# Mutating a minibinder against a snaclec subunit B-like protein

The target is a snaclec coagulation factor IX/factor X-binding protein subunit B-like sequence from Percomorphaceae, possibly one domain of the full protein.

Target: MKMQWNLFLLILTGQCFFVMCVDHEDQIILIKEKKTWEEALDYCRENHHDLVSITNQTQQTWVEGKVGTTMTESTGDAGTDTGSIWLGLRYTCTLGIWFWVNGEVLNYDNFTSTPSPDCNSAAAMQKVDPYKWVKNPDDQKFYFICVE

Starting binder: DVEEKIKELKDLEEKFRKKGKFKSANYLRRMIKNVEKKAKDIDKFSEKEYERFVSEIQFAIDTFRRKLAQ

Here is the predicted structure of the unmutated complex.
């Protein structure tokens, strides 16, 4: 009786795991190759789905976890690199607004301070706690995060 | 041309609004207003500035067209 109920629950949760409950860290891919923002976007769209978009604190926490784990496991340059990590958030003077490459509205942000409206800018996340977002010229070469 | 791309953005705004996706529609409206403001000075653009202007509008069109298809 008790094993049959446990098996039934496992079947239901197993179906959930195959369809809906993929581990969020498997969907977040840190690419440790330094690219400009547009090169990073093209890479993610060619090899994965897109550059990462972070629209709430839960997603920020997931991304921080992935970055923290990856940087801790790395040896050499990754542990000493003070650079940043590109996100899928861009500002252009043509559009006059920060926007996510997946088209989500910018409501949540983790900027250290309100970024000044410089043309051809994108957001990059710090590699370590507190993982704040910093505006950078989009021609800087940073690591980046794709999503599946 | 720029006028055609602005019409594409406006068409996208209307499609989002008809689907009840008002946050996205309002976001596009803000982009359109900024594009229209800058377009008033388009005769003053260098060739490079014009090409960048057009390409950045097209990037927004492509972004929101893909989001609408979801």
């Amino acid at each position: 009786m008790k094993m049959q109920w446990n098996l039934f629950l496992l079947i239901l949760t197993g179906q959930c795991f195959f369809v809906m409950c993929v581990d969020h860290e498997d969907q977040i891919i840190l690419i440790k190759e330094k690219k400009t923002w547009e090169e990073a976007l093209d890479y993610c769209r060619e090899n994965h789905h897109d550059l990462v978009s972070i629209t709430n604190q839960t997603q920020q926490t997931w991304v921080e976890g992935k970055v923290g784990t990856t940087m801790t496991e790395s040896t050499g340059d990754a542990g000493t690199d003070t650079g940043s990590i590109w996100l899928g958030l861009r500002y252009t003077c043509t559009l006059g607004i920060w926007f996510w490459v997946n088209g989500e509205v910018l409501n949540y942000d983790n900027f250290t301070s309100t970024p000044s409206p410089d043309c051809n800018s994108a957001a990059a996340m710090q590699k370590v706690d507190p993982y704040k977002w910093v505006k950078n010229p989009d021609d800087q070469k940073f690591y980046f995060i794709c999503v599946e | 041309d720029v006028e055609e791309k602005i019409k594409e953005l406006k068409d996208l705004e209307e499609k989002f609004r008809k689907k009840g996706k008002f946050k996205s529609a309002n976001y596009l409206r803000r982009m359109i207003k900024n594009v229209e403001k800058k377009a008033k000075d388009i005769d003053k653009f260098s060739e490079k500035e014009y090409e960048r202007f057009v390409s950045e509008i097209q990037f927004a069109i492509d972004t929101f067209r893909r989001k609408l298809a979801q």

Every structure and mutation effect described here is computed, and none is measured.

## Y27→R, M31→I, A60→V, T63→F

The starting binder is the first parent sequence. In its helix 2, Y27 lies against target I97, F99 and V105 and hydrogen-bonds to the W98 and L106 backbone, while M31 touches L95, I97 and F99. In helix 3, A60 meets target L95 and T63 meets V101.

Predicted binding is greatly reduced, and no reliable complex emerges. Added charge and bulk may disturb this hydrophobic patch, but no single mutation can be blamed.

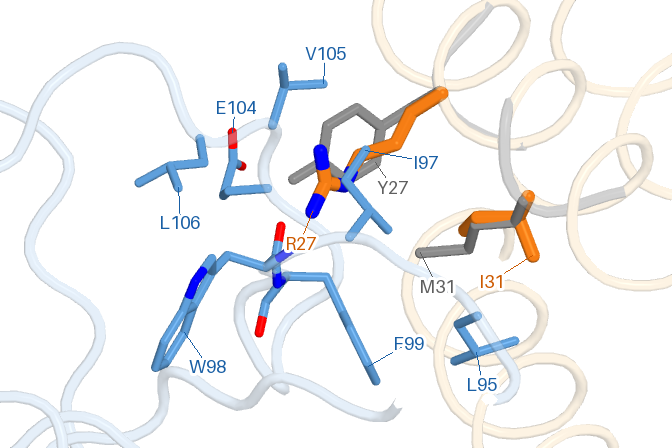
Y27→R and M31→I overlaid on the parent pose near target L95, I97 and F99, with old side chains gray, new ones orange and target residues blue. Dashes in these pictures mark polar contacts in a single prediction; the text goes by what most predictions agree on, which may be fewer bonds.

## R52→Q, E56→H, T63→N, K67→E

These all lie in binder helix 3. R52 grazes target N120, E56 contacts T92 and hydrogen-bonds to T94, T63 touches V101, and K67 forms a salt bridge with E104.

The mutant ranks far worse, and its placement is uncertain. One possible cause is that E67 would repel target E104.

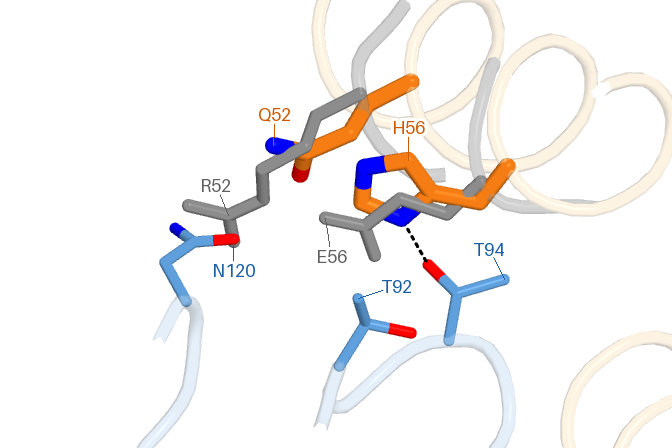
E56→H and R52→Q with target T92, T94 and N120.

## F53→L, E56→M, F59→M, R66→N

Binder F53 and E56 flank target T94. Further along helix 3, F59 covers target L41, R90, F99 and V101, and R66 pairs with D50 close to the positive R45.

This combination is expected to hurt badly. There is no dependable pose to inspect, though methionine cannot replace the carboxylate's hydrogen bond, nor asparagine the salt bridge.

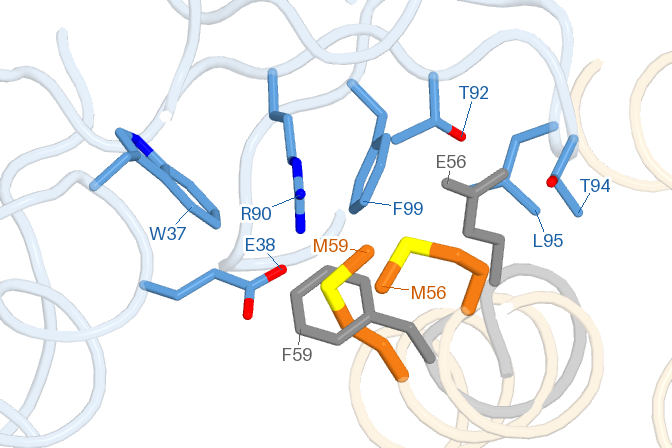
F59→M and E56→M with target R90, T92, T94 and F99.

## E56→L

Here only binder E56, which touches target T92 and hydrogen-bonds to T94, is replaced.

Predicted binding falls sharply. Leucine still reaches both threonines but loses the hydrogen bond, and binder M31 slips off target L95. The threonine hydroxyls probably need a polar partner.

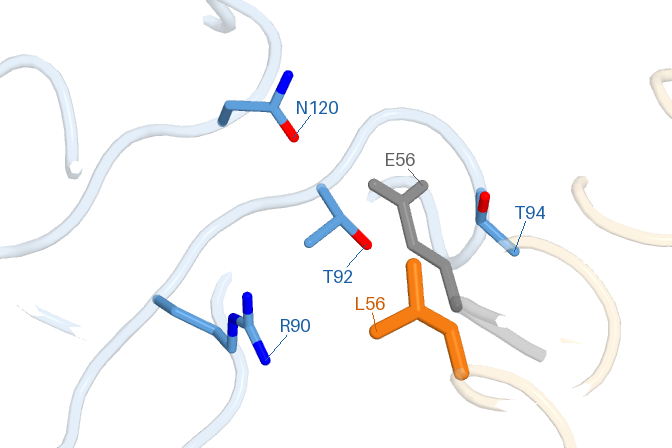
E56→L with target T92 and T94.

## N34→H, E56→Q, F59→W, R66→K

In binder helix 2, N34 hydrogen-bonds to the backbone of target C93 and T94. E56 binds T94, F59 covers the patch around F99, and R66 pairs with D50.

The result ranks much worse. Q56 hydrogen-bonds to target T92 and T94, and W59 adds W37 and L95. However, H34 loses the T94 backbone bond, and K66 loses D50 while staying near R45. Those losses may outweigh the added contacts.

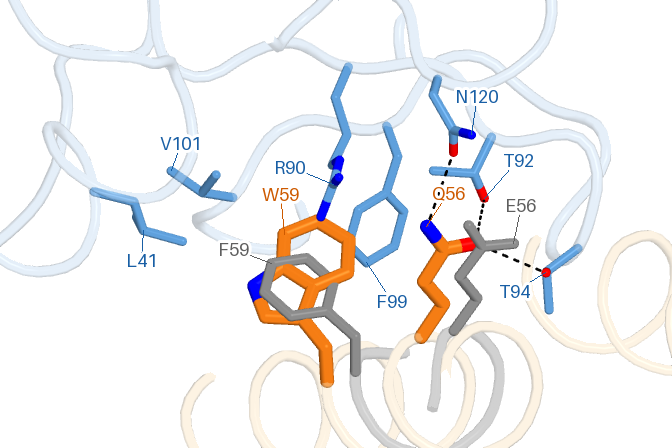
F59→W and E56→Q with target L41, R90, T92, T94 and F99.

## Y27→W

Binder Y27 combines ring contacts to target I97, F99 and V105 with backbone hydrogen bonds to W98 and L106.

Tryptophan is expected to hurt considerably. It keeps only I97 and V105, and binder R30 and M31 both leave target I97. The larger ring may push helix 2 out of position.

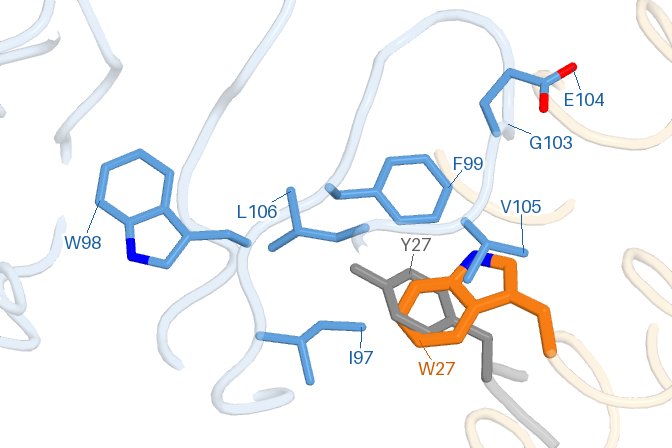
Y27→W with target I97, W98, F99, V105 and L106.

## K38→F

K38, in binder helix 2, rests against target C93 and T94.

This mutant ranks worse. Phenylalanine only brushes those residues, suggesting that a flexible lysine follows the loop better than a rigid ring.

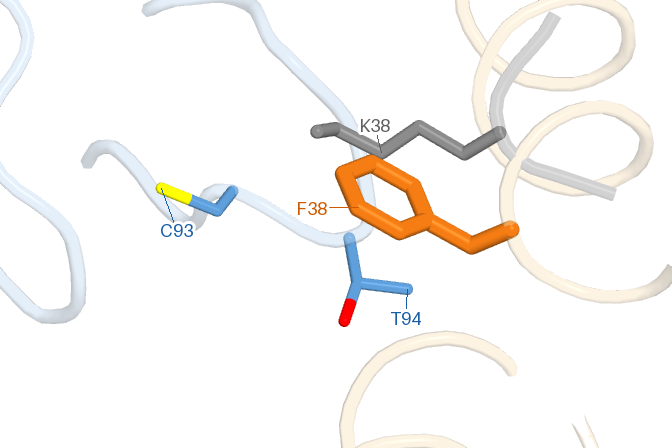
K38→F with target C93 and T94.

## Y27→F, R30→K, E56→K, F59→A

Binder Y27 and R30 share target I97, and Y27 also bonds to the nearby backbone. E56 binds target T94, and F59 spans L41, R90, F99 and V101.

Predicted binding is strongly reduced. F27, lacking a hydroxyl, makes no backbone bonds, while K30 keeps I97. K56 pairs with target E38 but approaches the positive R90, and A59 has no lasting contact. Emptying that hydrophobic site plausibly contributes.

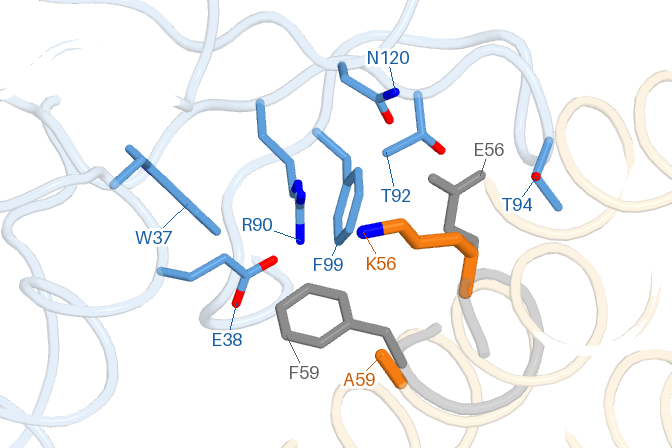
E56→K and F59→A with target E38, R90, T94 and F99.

## Y27→Q

This mutation removes the binder ring that lies across target I97, F99 and V105 and bonds to W98 and L106.

Predicted binding is improved, and the mutant becomes the parent sequence. Glutamine retains I97 and the L106 backbone bond, and binder K23 now reaches target V105. Together with the tryptophan result, this suggests that a slimmer polar side chain fits better, although the contacts alone do not explain the gain.

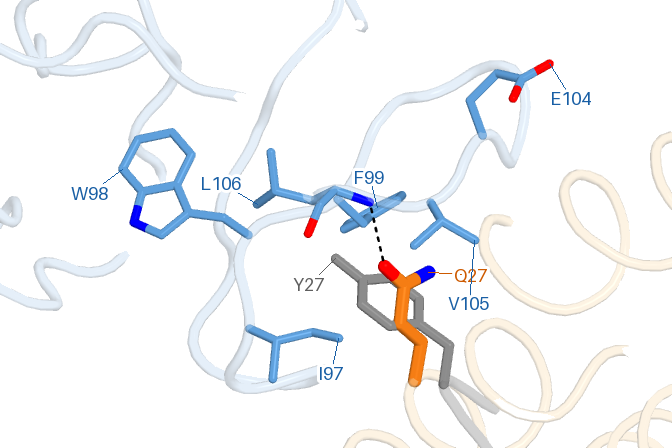
Y27→Q with target I97, F99, V105 and L106.

## R30→Q, F53→L, E56→D, R66→Q

In the new parent sequence, R30 touches target I97, F53 and E56 meet T94, and R66 sits near R45.

The mutant ranks far worse. Q30, L53 and D56 preserve their predecessors' contacts, while Q66 has no stable partner. Binder N34 shifts its backbone bonding from target C93 and T94 to L95. These changes point to no clear cause.

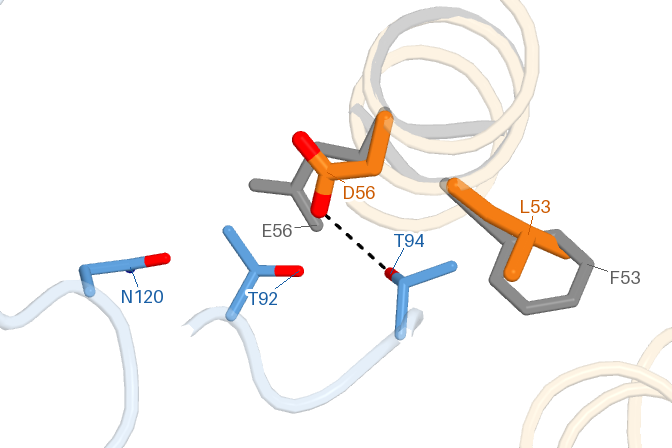
E56→D and F53→L with target T92 and T94.

## M31→F, F53→Y, A60→M, F64→T

Binder M31 touches target L95, I97 and F99. On helix 3, F53 meets target T94, A60 meets L95, and F64 meets G103.

A large drop in binding is predicted. F31 loses F99, Y53 adds L95, M60 moves to F99, and T64 loses steady contact. Three enlarged side chains may crowd the target loop around L95.

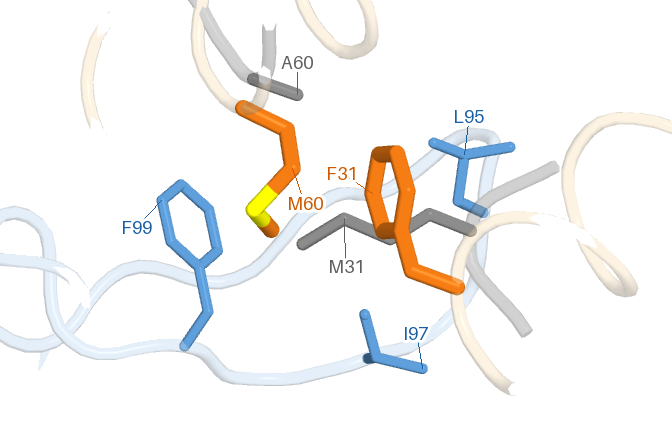
M31→F and A60→M with target L95, I97 and F99.

## F53→L

Binder F53, which rests on target T94, now changes alone.

Leucine ranks much worse. It still touches T94, but binder K23, Q27 and R30 lose contacts with target V105, L106 and I97, respectively. The binder may settle differently, since the local contact does not explain the result. This mutation could also account for the poor showing of the earlier mutants containing it.

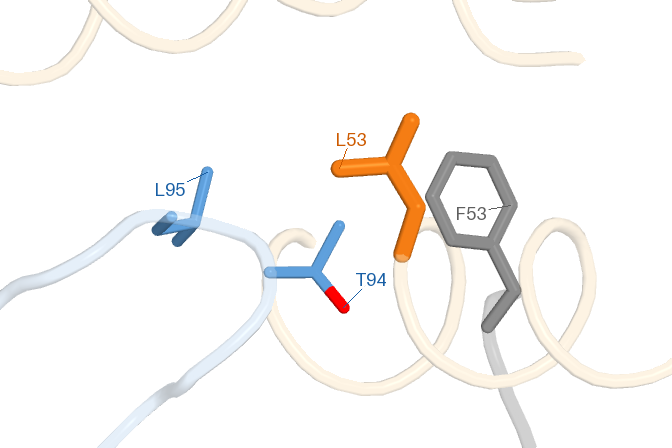
F53→L with target T94 and L95.

## S24→G, R30→D, F59→L, F64→K

In binder helix 2, S24 skims target V105 and R30 touches I97. In helix 3, F59 contacts target L41, F99 and V101, and F64 contacts G103.

Predicted binding is reduced. G24 stays near V105, D30 only grazes L95, L59 meets W37 and F99, and K64 hydrogen-bonds to the G103 backbone. Glycine and aspartate both tend to weaken helices, which may matter here.

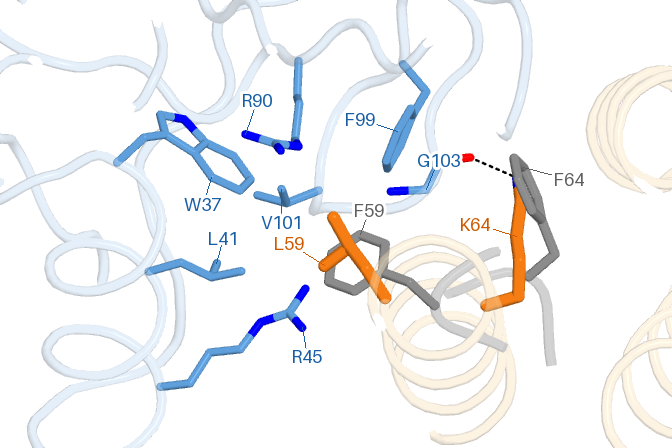
F59→L and F64→K with target W37, F99 and G103.

## F53→V, E56→D, F59→L, T63→V

Along binder helix 3, F53 touches target T94, E56 hydrogen-bonds to it, and F59 covers L41, F99 and V101. T63 lies only loosely against target F99 through G103.

The set is expected to help, and all four mutations join Q27 in the parent sequence. V53 draws back from T94, D56 keeps the hydrogen bond, L59 meets W37 and F99, and V63 settles on V101. Binder R66 gains a backbone bond to target H49, while Q27 loses its bond to L106.

Smaller side chains and a more hydrophobic position 63 may seat the helix better. No mutation earns the credit alone, and both D56 and L59 also occur in poorer mutants.

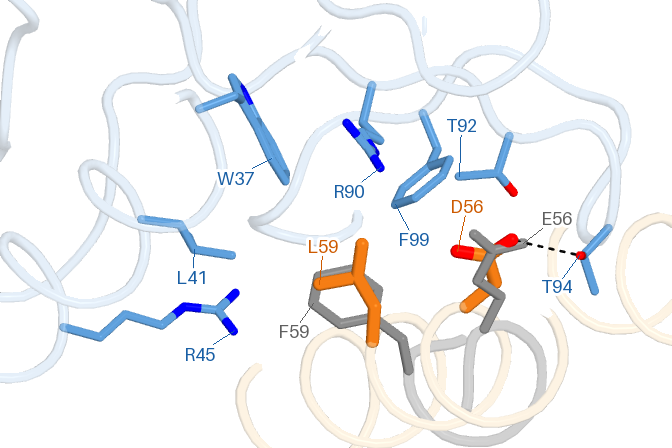
F59→L and E56→D with target W37, T92, T94 and F99.

## R52→E, V53→R, I57→R, K67→R

Binder R52 now forms salt bridges with target E38 and D138 and hydrogen-bonds to N120. V53 and I57 lightly touch target T94, and K67 pairs with E104.

This mutant ranks far worse and yields no trustworthy pose. E52 would face two acidic residues, and arginines at 53 and 57 may disrupt the binder's own packing.

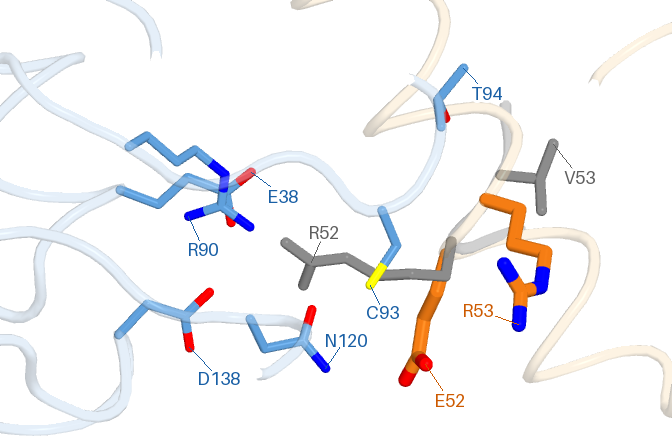
R52→E and V53→R with target E38, T94, N120 and D138.

## D62→P

D62, in binder helix 3, makes only marginal contact with target R45.

Proline is expected to hurt severely, and the complex cannot be modelled reliably. Lacking a backbone amide hydrogen, it probably kinks the helix that carries much of the interface.

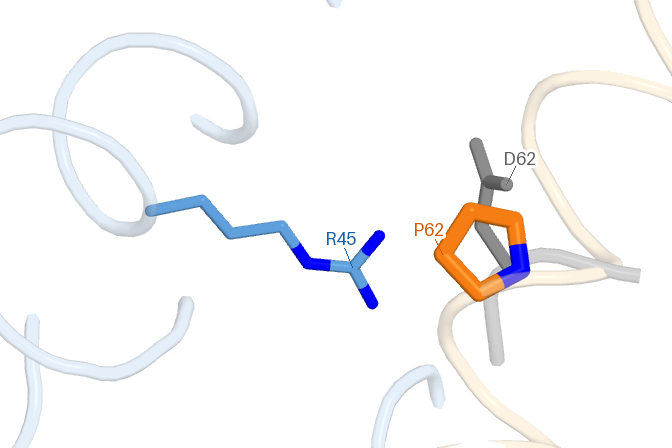
D62→P overlaid on the parent pose beside target R45.

## D56→L, D62→N, R66→Q, K67→F

Binder D56 hydrogen-bonds to target T94, and D62 grazes R45. R66 binds target H49 and D50, and K67 pairs with E104.

Predicted binding drops steeply, leaving the pose unresolved. Removing two salt bridges is probably costly, and leucine at 56 has already fared badly on its own.

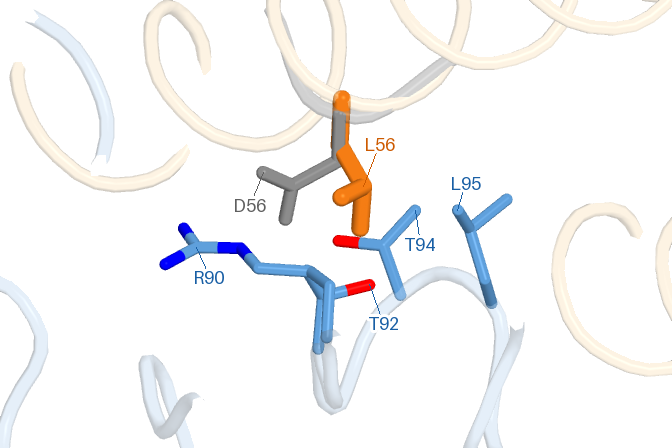
D56→L overlaid on the parent pose near target T92 and T94.

## K23→E, R30→E, V35→D, F64→T

In binder helix 2, K23 touches target V105, R30 skims L95, and V35 rests on T94. F64 lies against target G103.

The mutant ranks much worse, with no well-defined binding position. Three new carboxylates would face a largely nonpolar loop, a likely mismatch.

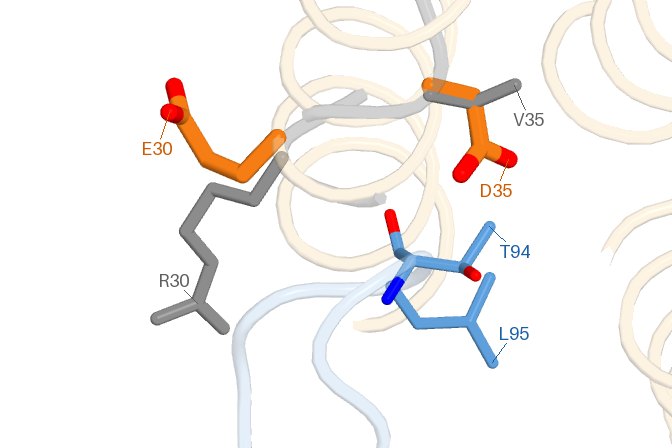
V35→D and R30→E overlaid on the parent pose near target T94 and L95.

## M31→R, R52→Q, D56→L, L59→R

Binder M31 touches target L95, I97 and F99, and L59 touches W37 and F99. R52 pairs with target E38 and D138, and D56 bonds to T94.

These mutations are expected to hurt greatly, and no credible complex results. They put charges at hydrophobic sites and remove them from polar ones, which probably harms both.

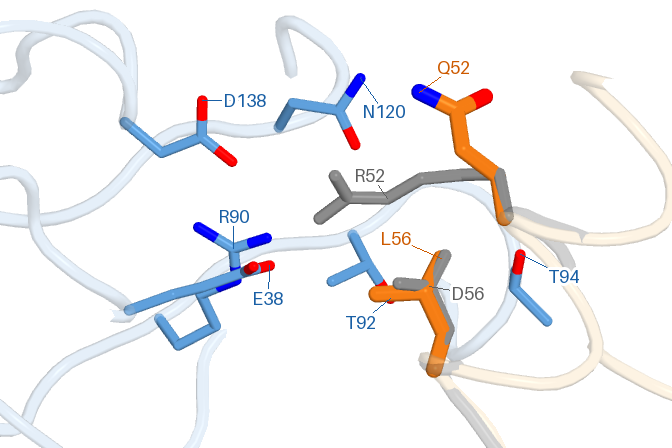
D56→L and R52→Q overlaid on the parent pose near target E38, T94 and D138.

## What the target wants from a binder

The best design carries Y27→Q, F53→V, E56→D, F59→L and T63→V. It ranks better than the starting binder, and its interface is predicted with confidence.

Final binder: DVEEKIKELKDLEEKFRKKGKFKSANQLRRMIKNVEKKAKDIDKFSEKEYERVVSDIQLAIDVFRRKLAQ

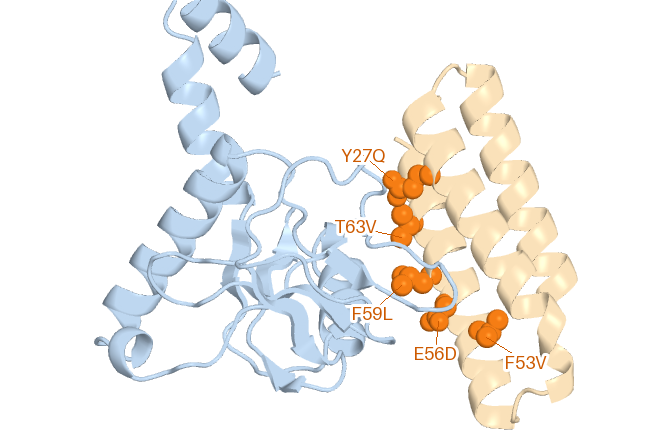
The final complex, with the target pale blue, the binder pale orange and the mutated side chains as orange spheres.

The predictions favor moderately sized hydrophobic side chains against target W37, L95, I97, F99 and V101, supplied by binder M31, L59, A60 and V63. Binder V35 and F64 add nonpolar contacts with target T94 and G103. At position 27, beside target I97, glutamine is preferred to tyrosine or tryptophan.

Polar partners surround this patch. Binder position 56 appears to need a hydrogen-bonding group, such as aspartate, for target T94, while N34 binds the loop backbone. Positive residues suit the target's acids: binder R52 meets E38 and D138, R66 meets D50, and K67 meets E104. Most of these preferences rest on modelled contacts and combined mutations, so they remain tentative.

The single mutations argue most directly against tryptophan at 27, phenylalanine at 38, leucine at 53 or 56, and proline at 62. The combined mutants also caution against placing charges on the hydrophobic patch or removing the salt bridges around it.